Designing a minibinder against a spider retrotransposon gag domain protein

The target, a retrotransposon gag domain-containing protein from Araneoidea, presents a mostly helical site where aromatic and aliphatic side chains lie among charged ones. A binder must cover the greasy patches without stripping water from charges it cannot pair. All structures and binding effects here are computed predictions, not laboratory measurements.

Target sequence: MDSNLPTIPPFETGASPEEAWRHWRQDFEDYVEALRYGKEPEKTKTALFRHVCGDELQKQFRSFGLKPEGTLQQILDEFDNFFKDYQNEIYVSFKFLEMKQSREDKFSDYYSRLKSAVTEFNYGNLSDRVICDKIVQGLLDKPLQERLIRETARKAKALQVVVSYCKAAEHSKRTSPGNEW

Starting binder, 68 residues in four helices: MTIDEIIELQRGYFKSEEDYRQFERLFRRIVRKGLPPGAAGYLLSKILTLKKYGFSMDEIEEIIEELM

The predicted pose of the binder on its target:
């Protein structure tokens, strides 16, 4: 078998990430077979995967926390599971944003619950935007909600500014019932 | 739930087929970008919230593109 085979292109997420992974994985396994790497040590095979898979998969691989002595099959299985659940996690993250402040929630308790829940999802560099927008989207105070949605649609406010507005509005309602205009 | 199913569930947010197809194209771009699934879910929610509050699809697309 000719060991000078062209390398495969790195993984690129398509419109269907699970399908894109399934196709790339098959191409990679065919590449490994063509190289006759079946007899190589697992370290060599996992290094090959990391070398050819591209930056997107390398970043995700590091997040799996697999042990250094793991096998290629373990890596491939982790990615199978990750991409199998990808679309479901989009939906679950979307549904999480329907959490609302109830009549029993002080704003501070609602905010604490949100912060805790947000850590369960990977938002990348959007985490502060997610917290800010979710605070607003779930507010009990509907006039304040609409105002903040419109004020923050194009330009983010700092998270602490939004938190301060919500706390101040809650305090004002408790201290000025009925005479507020 | 598949991407196609997620998109179809949102049909009721859009009064016109033109707006719905613009939404579909925008969301497929979000997925194609390879963002973390949490981020993709957040951007979906933001699109729908802005639509609910009367933003045009062109305005929504501009806002979302700046976040991607």
């Amino acid at each position: 078998m000719d060991s000078n085979l062209p390398t495969i292109p790195p993984f690129e997420t398509g419109a269907s990430p699970e399908e894109a992974w399934r196709h790339w994985r098959q191409d990679f396994e065919d590449y490994v077979e063509a190289l006759r790497y079946g007899k190589e040590p697992e370290k060599t095979k996992t290094a090959l995967f990391r070398h050819v898979c591209g930056d997107e998969l390398q970043k995700q691989f590091r997040s799996f926390g697999l042990k250094p002595e793991g096998t290629l099959q373990q890596i491939l299985d982790e990615f199978d599971n990750f991409f199998k659940d990808y679309q479901n996690e989009i939906y679950v993250s979307f549904k999480f944003l329907e959490m609302k402040q109830s009549r029993e929630d002080k704003f501070s308790d609602y905010y604490s619950r949100l912060k805790s829940a947000v850590t369960e999802f990977n938002y990348g560099n959007l985490s502060d935007r997610v917290i800010c927008d979710k605070i607003v989207q779930g507010l009990l105070d509907k006039p304040l909600q609409e105002r903040l949605i419109r004020e923050t649609a194009r330009k983010a406010k700092a998270l602490q500014v939004v938190v301060s507005y919500c706390k101040a509005a809650e305090h004002s309602k408790r201290t000025s019932p009925g005479n507020e205009w | 739930m598949t991407i196609d199913e997620i998109i179809e569930l949102q049909r009721g947010y859009f009064k016109s087929e033109e707006d719905y197809r613009q939404f579909e194209r925008l969301f497929r771009r979000i997925v194609r970008k390879g963002l973390p699934p949490g981020a993709a879910g957040y951007l979906l929610s933001k699109i729908l919230t802005l639509k609910k509050y009367g933003f045009s699809m062109d305005e929504i697309e501009e806002i979302i593109e700046e976040l991607m």

(1) The binder bearing P37L is predicted to stick to the target less well than the running best, which is still the starting design. At the beginning of binder helix 3, proline rests against target Y86, E89 and I90. Leucine loses I90, and binder Q10 leaves target F94. Proline's compact, rigid ring probably seats the helix better, and it stays.

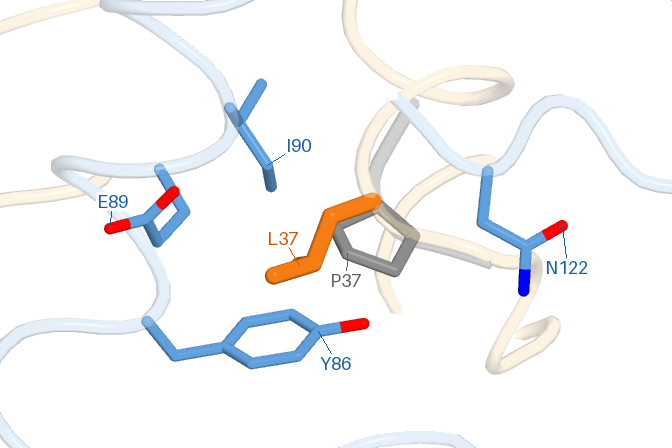
P37L beside target Y86, E89, I90 and N122, with the old side chain gray, the new one orange and target residues blue. Each close-up shows one of several predicted models, with close polar atoms joined by dashes; the text goes by what most predictions agree on, which may be fewer bonds.

(2) According to the structural model, Y53N increases binding. The tyrosine, late in helix 3, hydrogen-bonds to target Q145 and touches E146, I149 and R150. Asparagine keeps only I149, while binder T49 gains a hydrogen bond to target Q137. Fewer contacts hardly explain a gain, though the smaller residue may let the helix settle. This candidate becomes the running best.

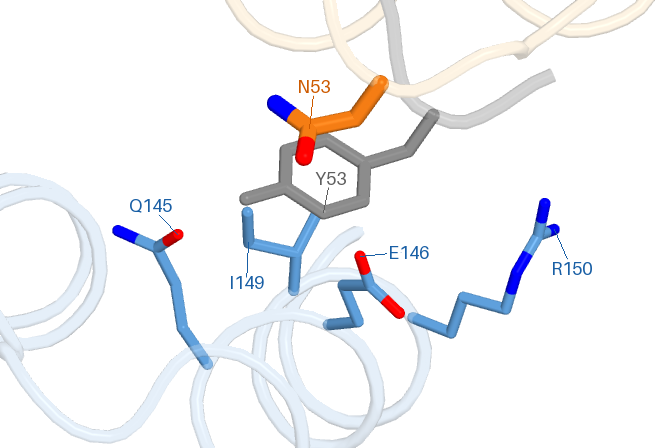
Y53N with target Q145, E146, I149 and R150.

(3) Once L44E is introduced, the binder is expected to bind more weakly. Both side chains lie against target F94 from helix 3, but glutamate brings a charge to a nonpolar ring, probably at a cost in lost hydration. Binder M1 and I3 also lose backbone hydrogen bonds to target N88 and Q87. Leucine is retained.

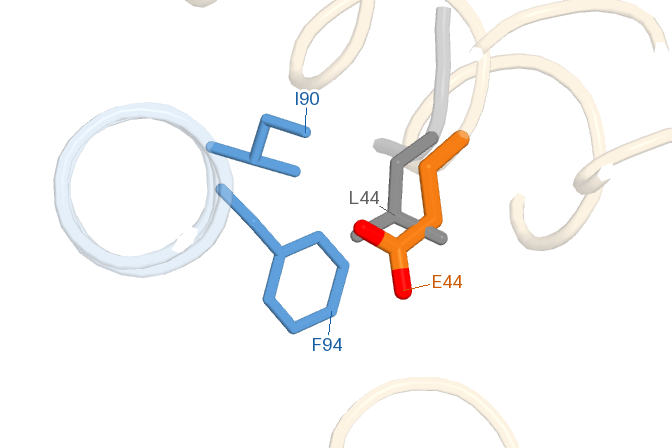
L44E near target I90 and F94.

(4) The candidate bearing R32S/I63E is predicted to bind about as well as the running best. In helix 2, serine keeps arginine's contact with target G14 but drops A15. In helix 4, glutamate trades isoleucine's packing on target A153 and R154 for a salt bridge to R154. Binder G38 loses its hydrogen bond to target S93. Gains and losses may cancel, and neither substitution is kept.

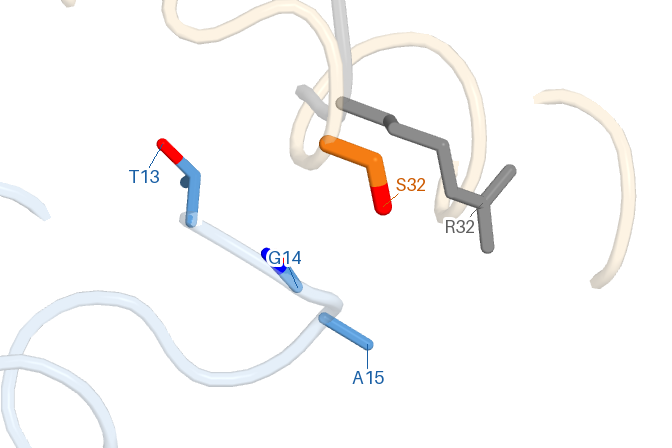
R32S next to target T13, G14 and A15.

(5) In the model, L48A/L50M leaves binding essentially unaffected. Both positions are in helix 3. Alanine gives up most of L48's contact with target F94, while position 50 goes from grazing target I149 to grazing A153. Neither leucine seems to bear much load, and the running best stands.

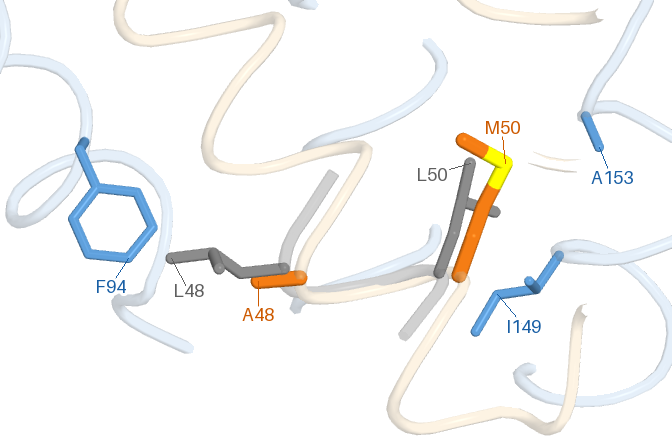
L48A and L50M with target F94, I149 and A153.

(6) With L9E/R29K, the binder is predicted to become a tighter binder. In helix 1, glutamate preserves leucine's packing against target Y91 and adds a hydrogen bond to it, as suits a ring carrying a hydroxyl. Position 29, in helix 2, has no lasting target contact with either residue. The new bond is the likelier cause, but the substitutions are not tested separately. Both enter the running best.

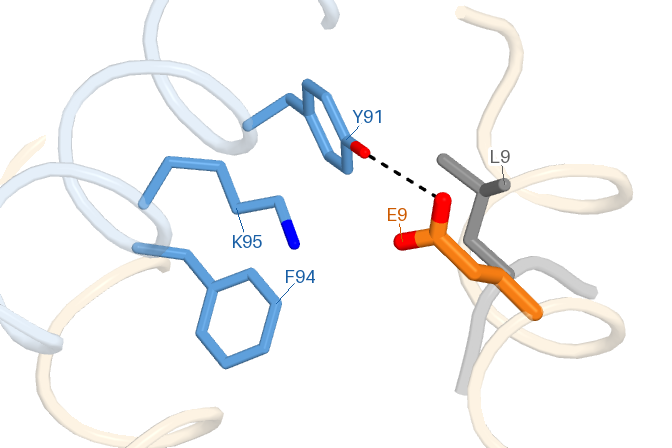
L9E alongside target Y91, F94 and K95.

(7) The binder bearing L44I/K46A is expected to stick far less well than the running best. In helix 3, isoleucine still meets target F94, though binder L48 loses that ring. K46, despite lying near the positive target R129, forms a salt bridge with target D133 and a hydrogen bond to the A153 backbone. Alanine makes neither. That loss plausibly dominates, although the branched isoleucine may also disturb the helix. Both are discarded.

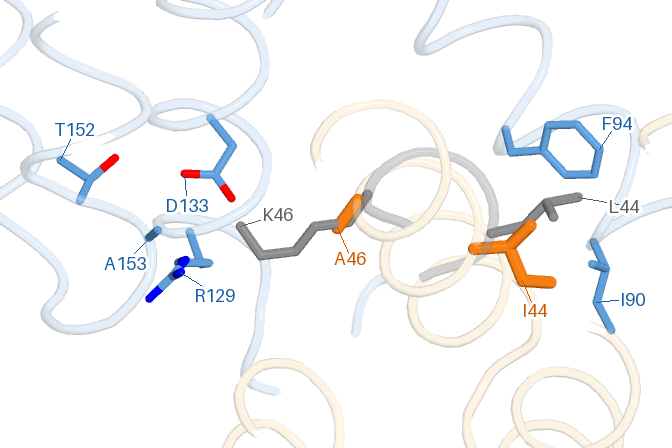
K46A and L44I amid target I90, F94, R129, D133, T152 and A153.

(8) According to the model, V31K/Y42H decreases binding sharply. Lysine in helix 2 keeps valine's contact with target P17 and adds Y86. In helix 3, Y42 spans target L97, Y123, L126, R129, V130 and D133. Histidine retains V130 and the hydrogen bond to D133 and adds K134, but loses the rest. Binder A39 also loses its backbone bond to target N122. The smaller, more polar ring probably underfills this pocket, though V31K may share the blame. Neither is kept.

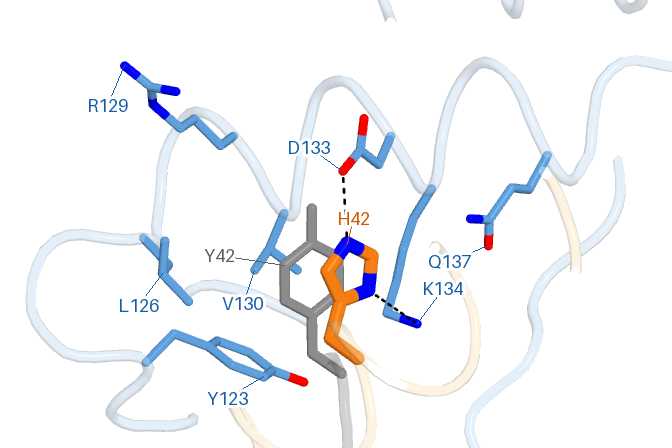
Y42H among target Y123, L126, R129, V130, D133, K134 and Q137.

(9) Once T2R/Q10R is introduced, predicted binding becomes much weaker. Position 2, in the opening loop, only brushes target Q87 either way. In helix 1, R10 keeps glutamine's contact with target F94 and gains a salt bridge to E98, but it approaches the positive K95, and binder E9 loses its hold on target Y91. The new ion pair apparently cannot repay those costs, and the candidate is dropped.

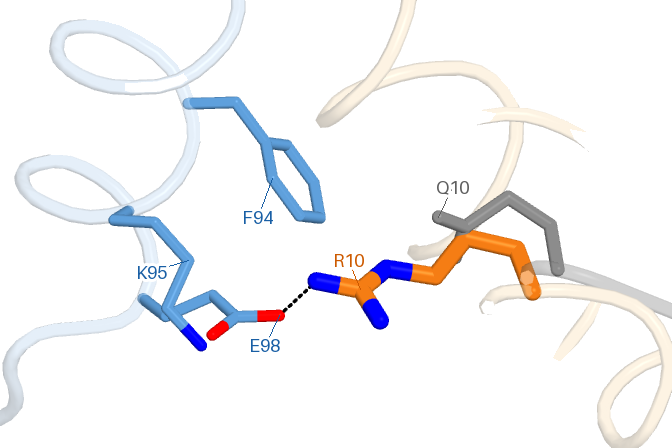
Q10R facing target F94, K95 and E98.

(10) The candidate bearing T49L is modelled to bind about as well as the running best. By now this helix 3 threonine simply packs against target Q137, and leucine does the same. Extra hydrophobic bulk seems to earn little beside this polar partner, so threonine remains.

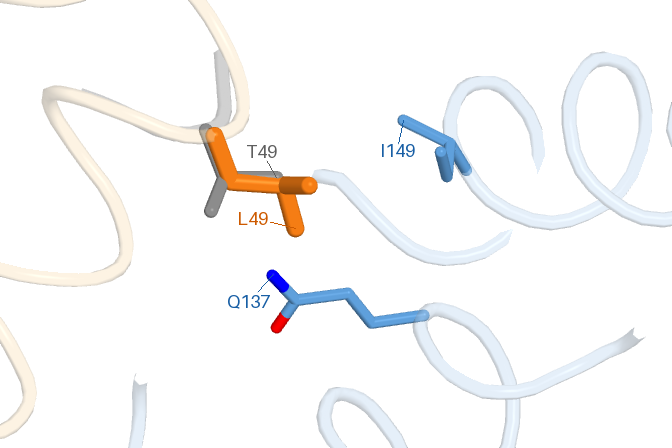
T49L beside target Q137 and I149.

(11) The structural model finds binding little changed by R28G/S45N. Glycine removes a faint contact between helix 2 and target A15. In helix 3, asparagine touches target F94 and L97, as serine does, and adds a hydrogen bond to Q137. That bond brings no evident net gain, and neither substitution is carried forward.

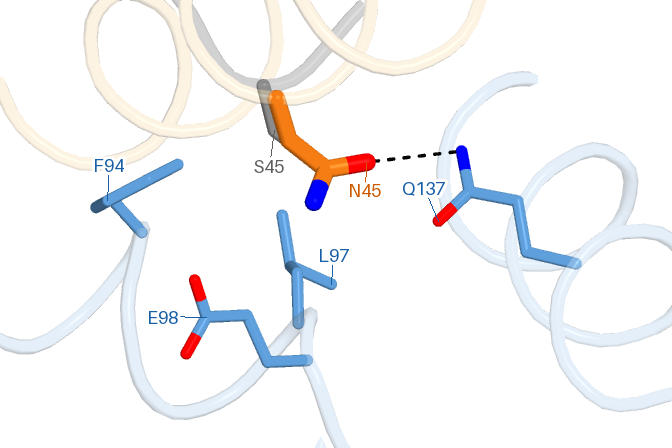
S45N with target F94, L97, E98 and Q137.

(12) With G34V/S45W, the binder is predicted to become a much tighter binder. In the loop before helix 3, glycine only skims target T13 and Y86, whereas valine nestles against F11, E56, F82 and F83. Neighbouring binder K33 gains a salt bridge to target E56. Tryptophan extends serine's contacts with target F94 and L97 to E98, D133, K134 and Q137, and hydrogen-bonds to the L97 backbone. Both substitutions appear to fill unused space, so neither can take sole credit. This is the new running best.

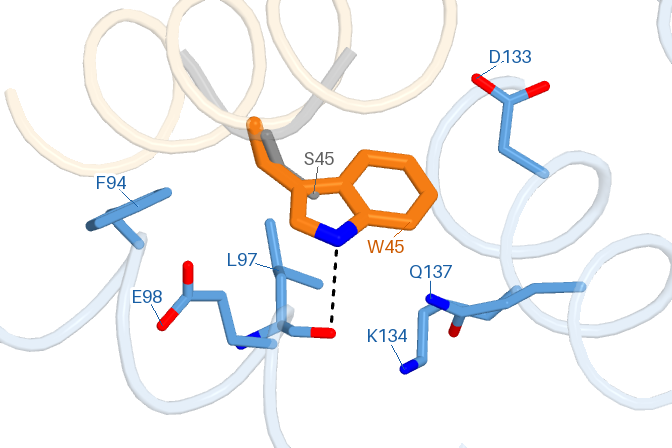
S45W against target F94, L97, E98, D133, K134 and Q137.

(13) The binder bearing K33R/I63M is expected to stick about as well as the running best. At the end of helix 2, arginine preserves the salt bridge to target E56 but comes near the positive K59. In helix 4, methionine covers target A153 and R154 just as isoleucine does. Similar chemistry seems to do similar work, and neither is adopted.

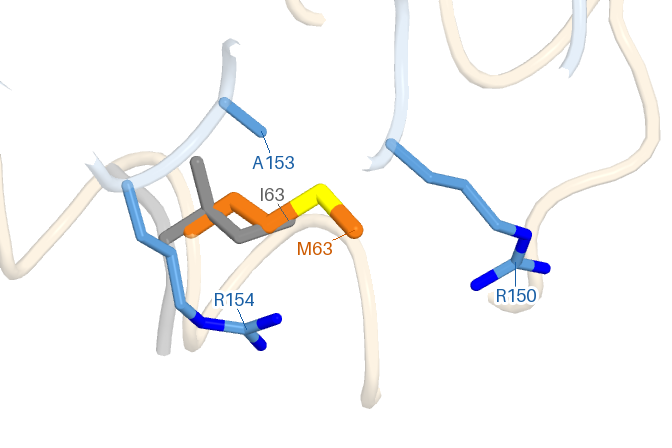
I63M near target R150, A153 and R154.

(14) According to the model, K46R/L67Y leaves binding about the same. In helix 3, arginine keeps lysine's links to target D133 and A153 and adds a hydrogen bond to the T152 backbone. In helix 4, tyrosine adds a hydrogen bond to leucine's contact with target R129 and reaches L126, which binder L43 loses. The extra bonds yield no clear benefit, so the running best is unchanged.

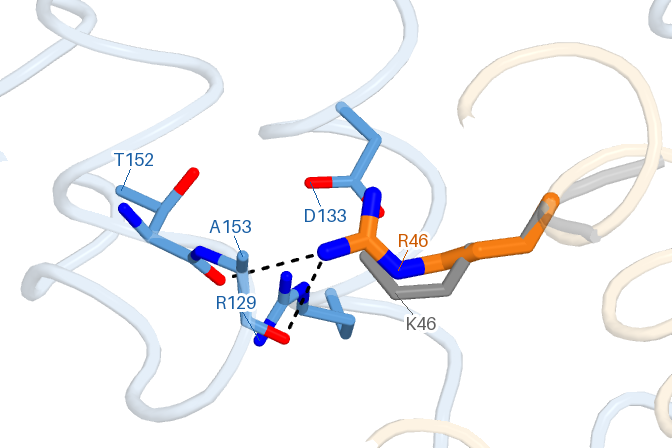
K46R with target R129, D133, T152 and A153.

(15) Once E9R/L35Y is introduced, the binder is predicted to bind far more weakly. In helix 1, arginine still hydrogen-bonds to target Y91 but no longer packs against it. In the loop, tyrosine touches target E56, F82 and Y86 but forfeits L35's backbone hydrogen bond to Y86. Binder V34 loses target F11 and E56, and K33 loses its salt bridge. The bulky ring may crowd its neighbours, although the charge reversal could also matter. Both are rejected.

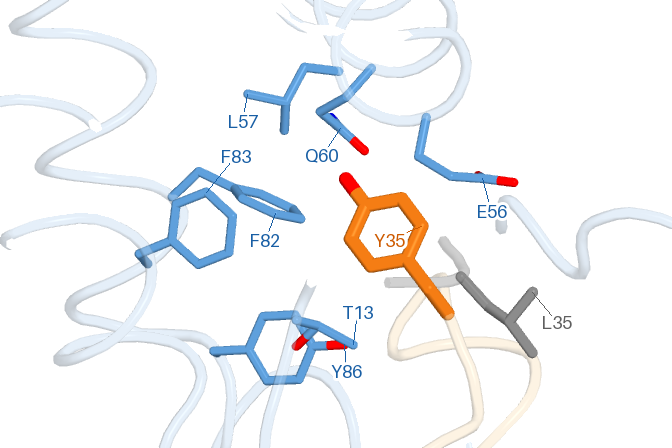
L35Y among target T13, E56, L57, Q60, F82, F83 and Y86.

The overall best is candidate 12, which carries L9E/R29K/G34V/S45W/Y53N. It is predicted to bind far better than the starting design, with a confidently modelled interface.

Final sequence: MTIDEIIEEQRGYFKSEEDYRQFERLFRKIVRKVLPPGAAGYLLWKILTLKKNGFSMDEIEEIIEELM

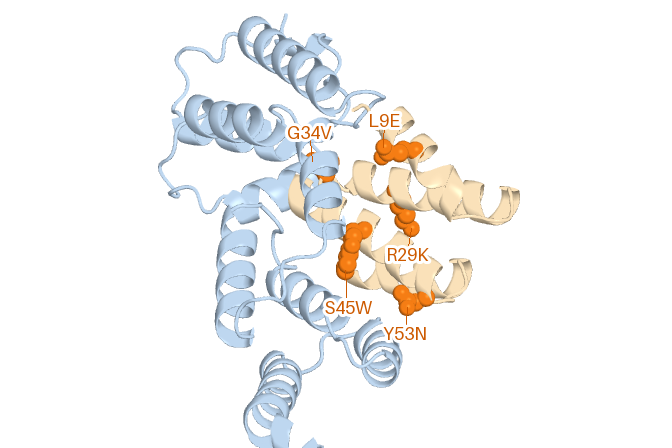
The final complex, with the target pale blue, the binder pale orange and side chains that differ from the start as orange spheres.

The predictions favor an interface carried by binder helix 3 and the loop before it, though paired substitutions leave many individual roles inferred. In the loop, they favor valine at 34 against target F11, F82 and F83, with L35 free to make its backbone bond to Y86. Along the helix, they favor proline at 37, tyrosine at 42 between target Y123 and V130, a nonpolar residue such as leucine at 44 against F94, and tryptophan at 45 beside L97. Asparagine is preferred to tyrosine at 53.

Charge is favored where it has a suitable partner: lysine or arginine at binder 46 for target D133 and at 33 for E56, and glutamate at 9 for Y91. Binder positions 48, 49, 50 and 63 appear tolerant. The predictions argue against an acid at binder 44, shrinking 42 or 46, enlarging 35, and arginine at 9 or 10 near target K95.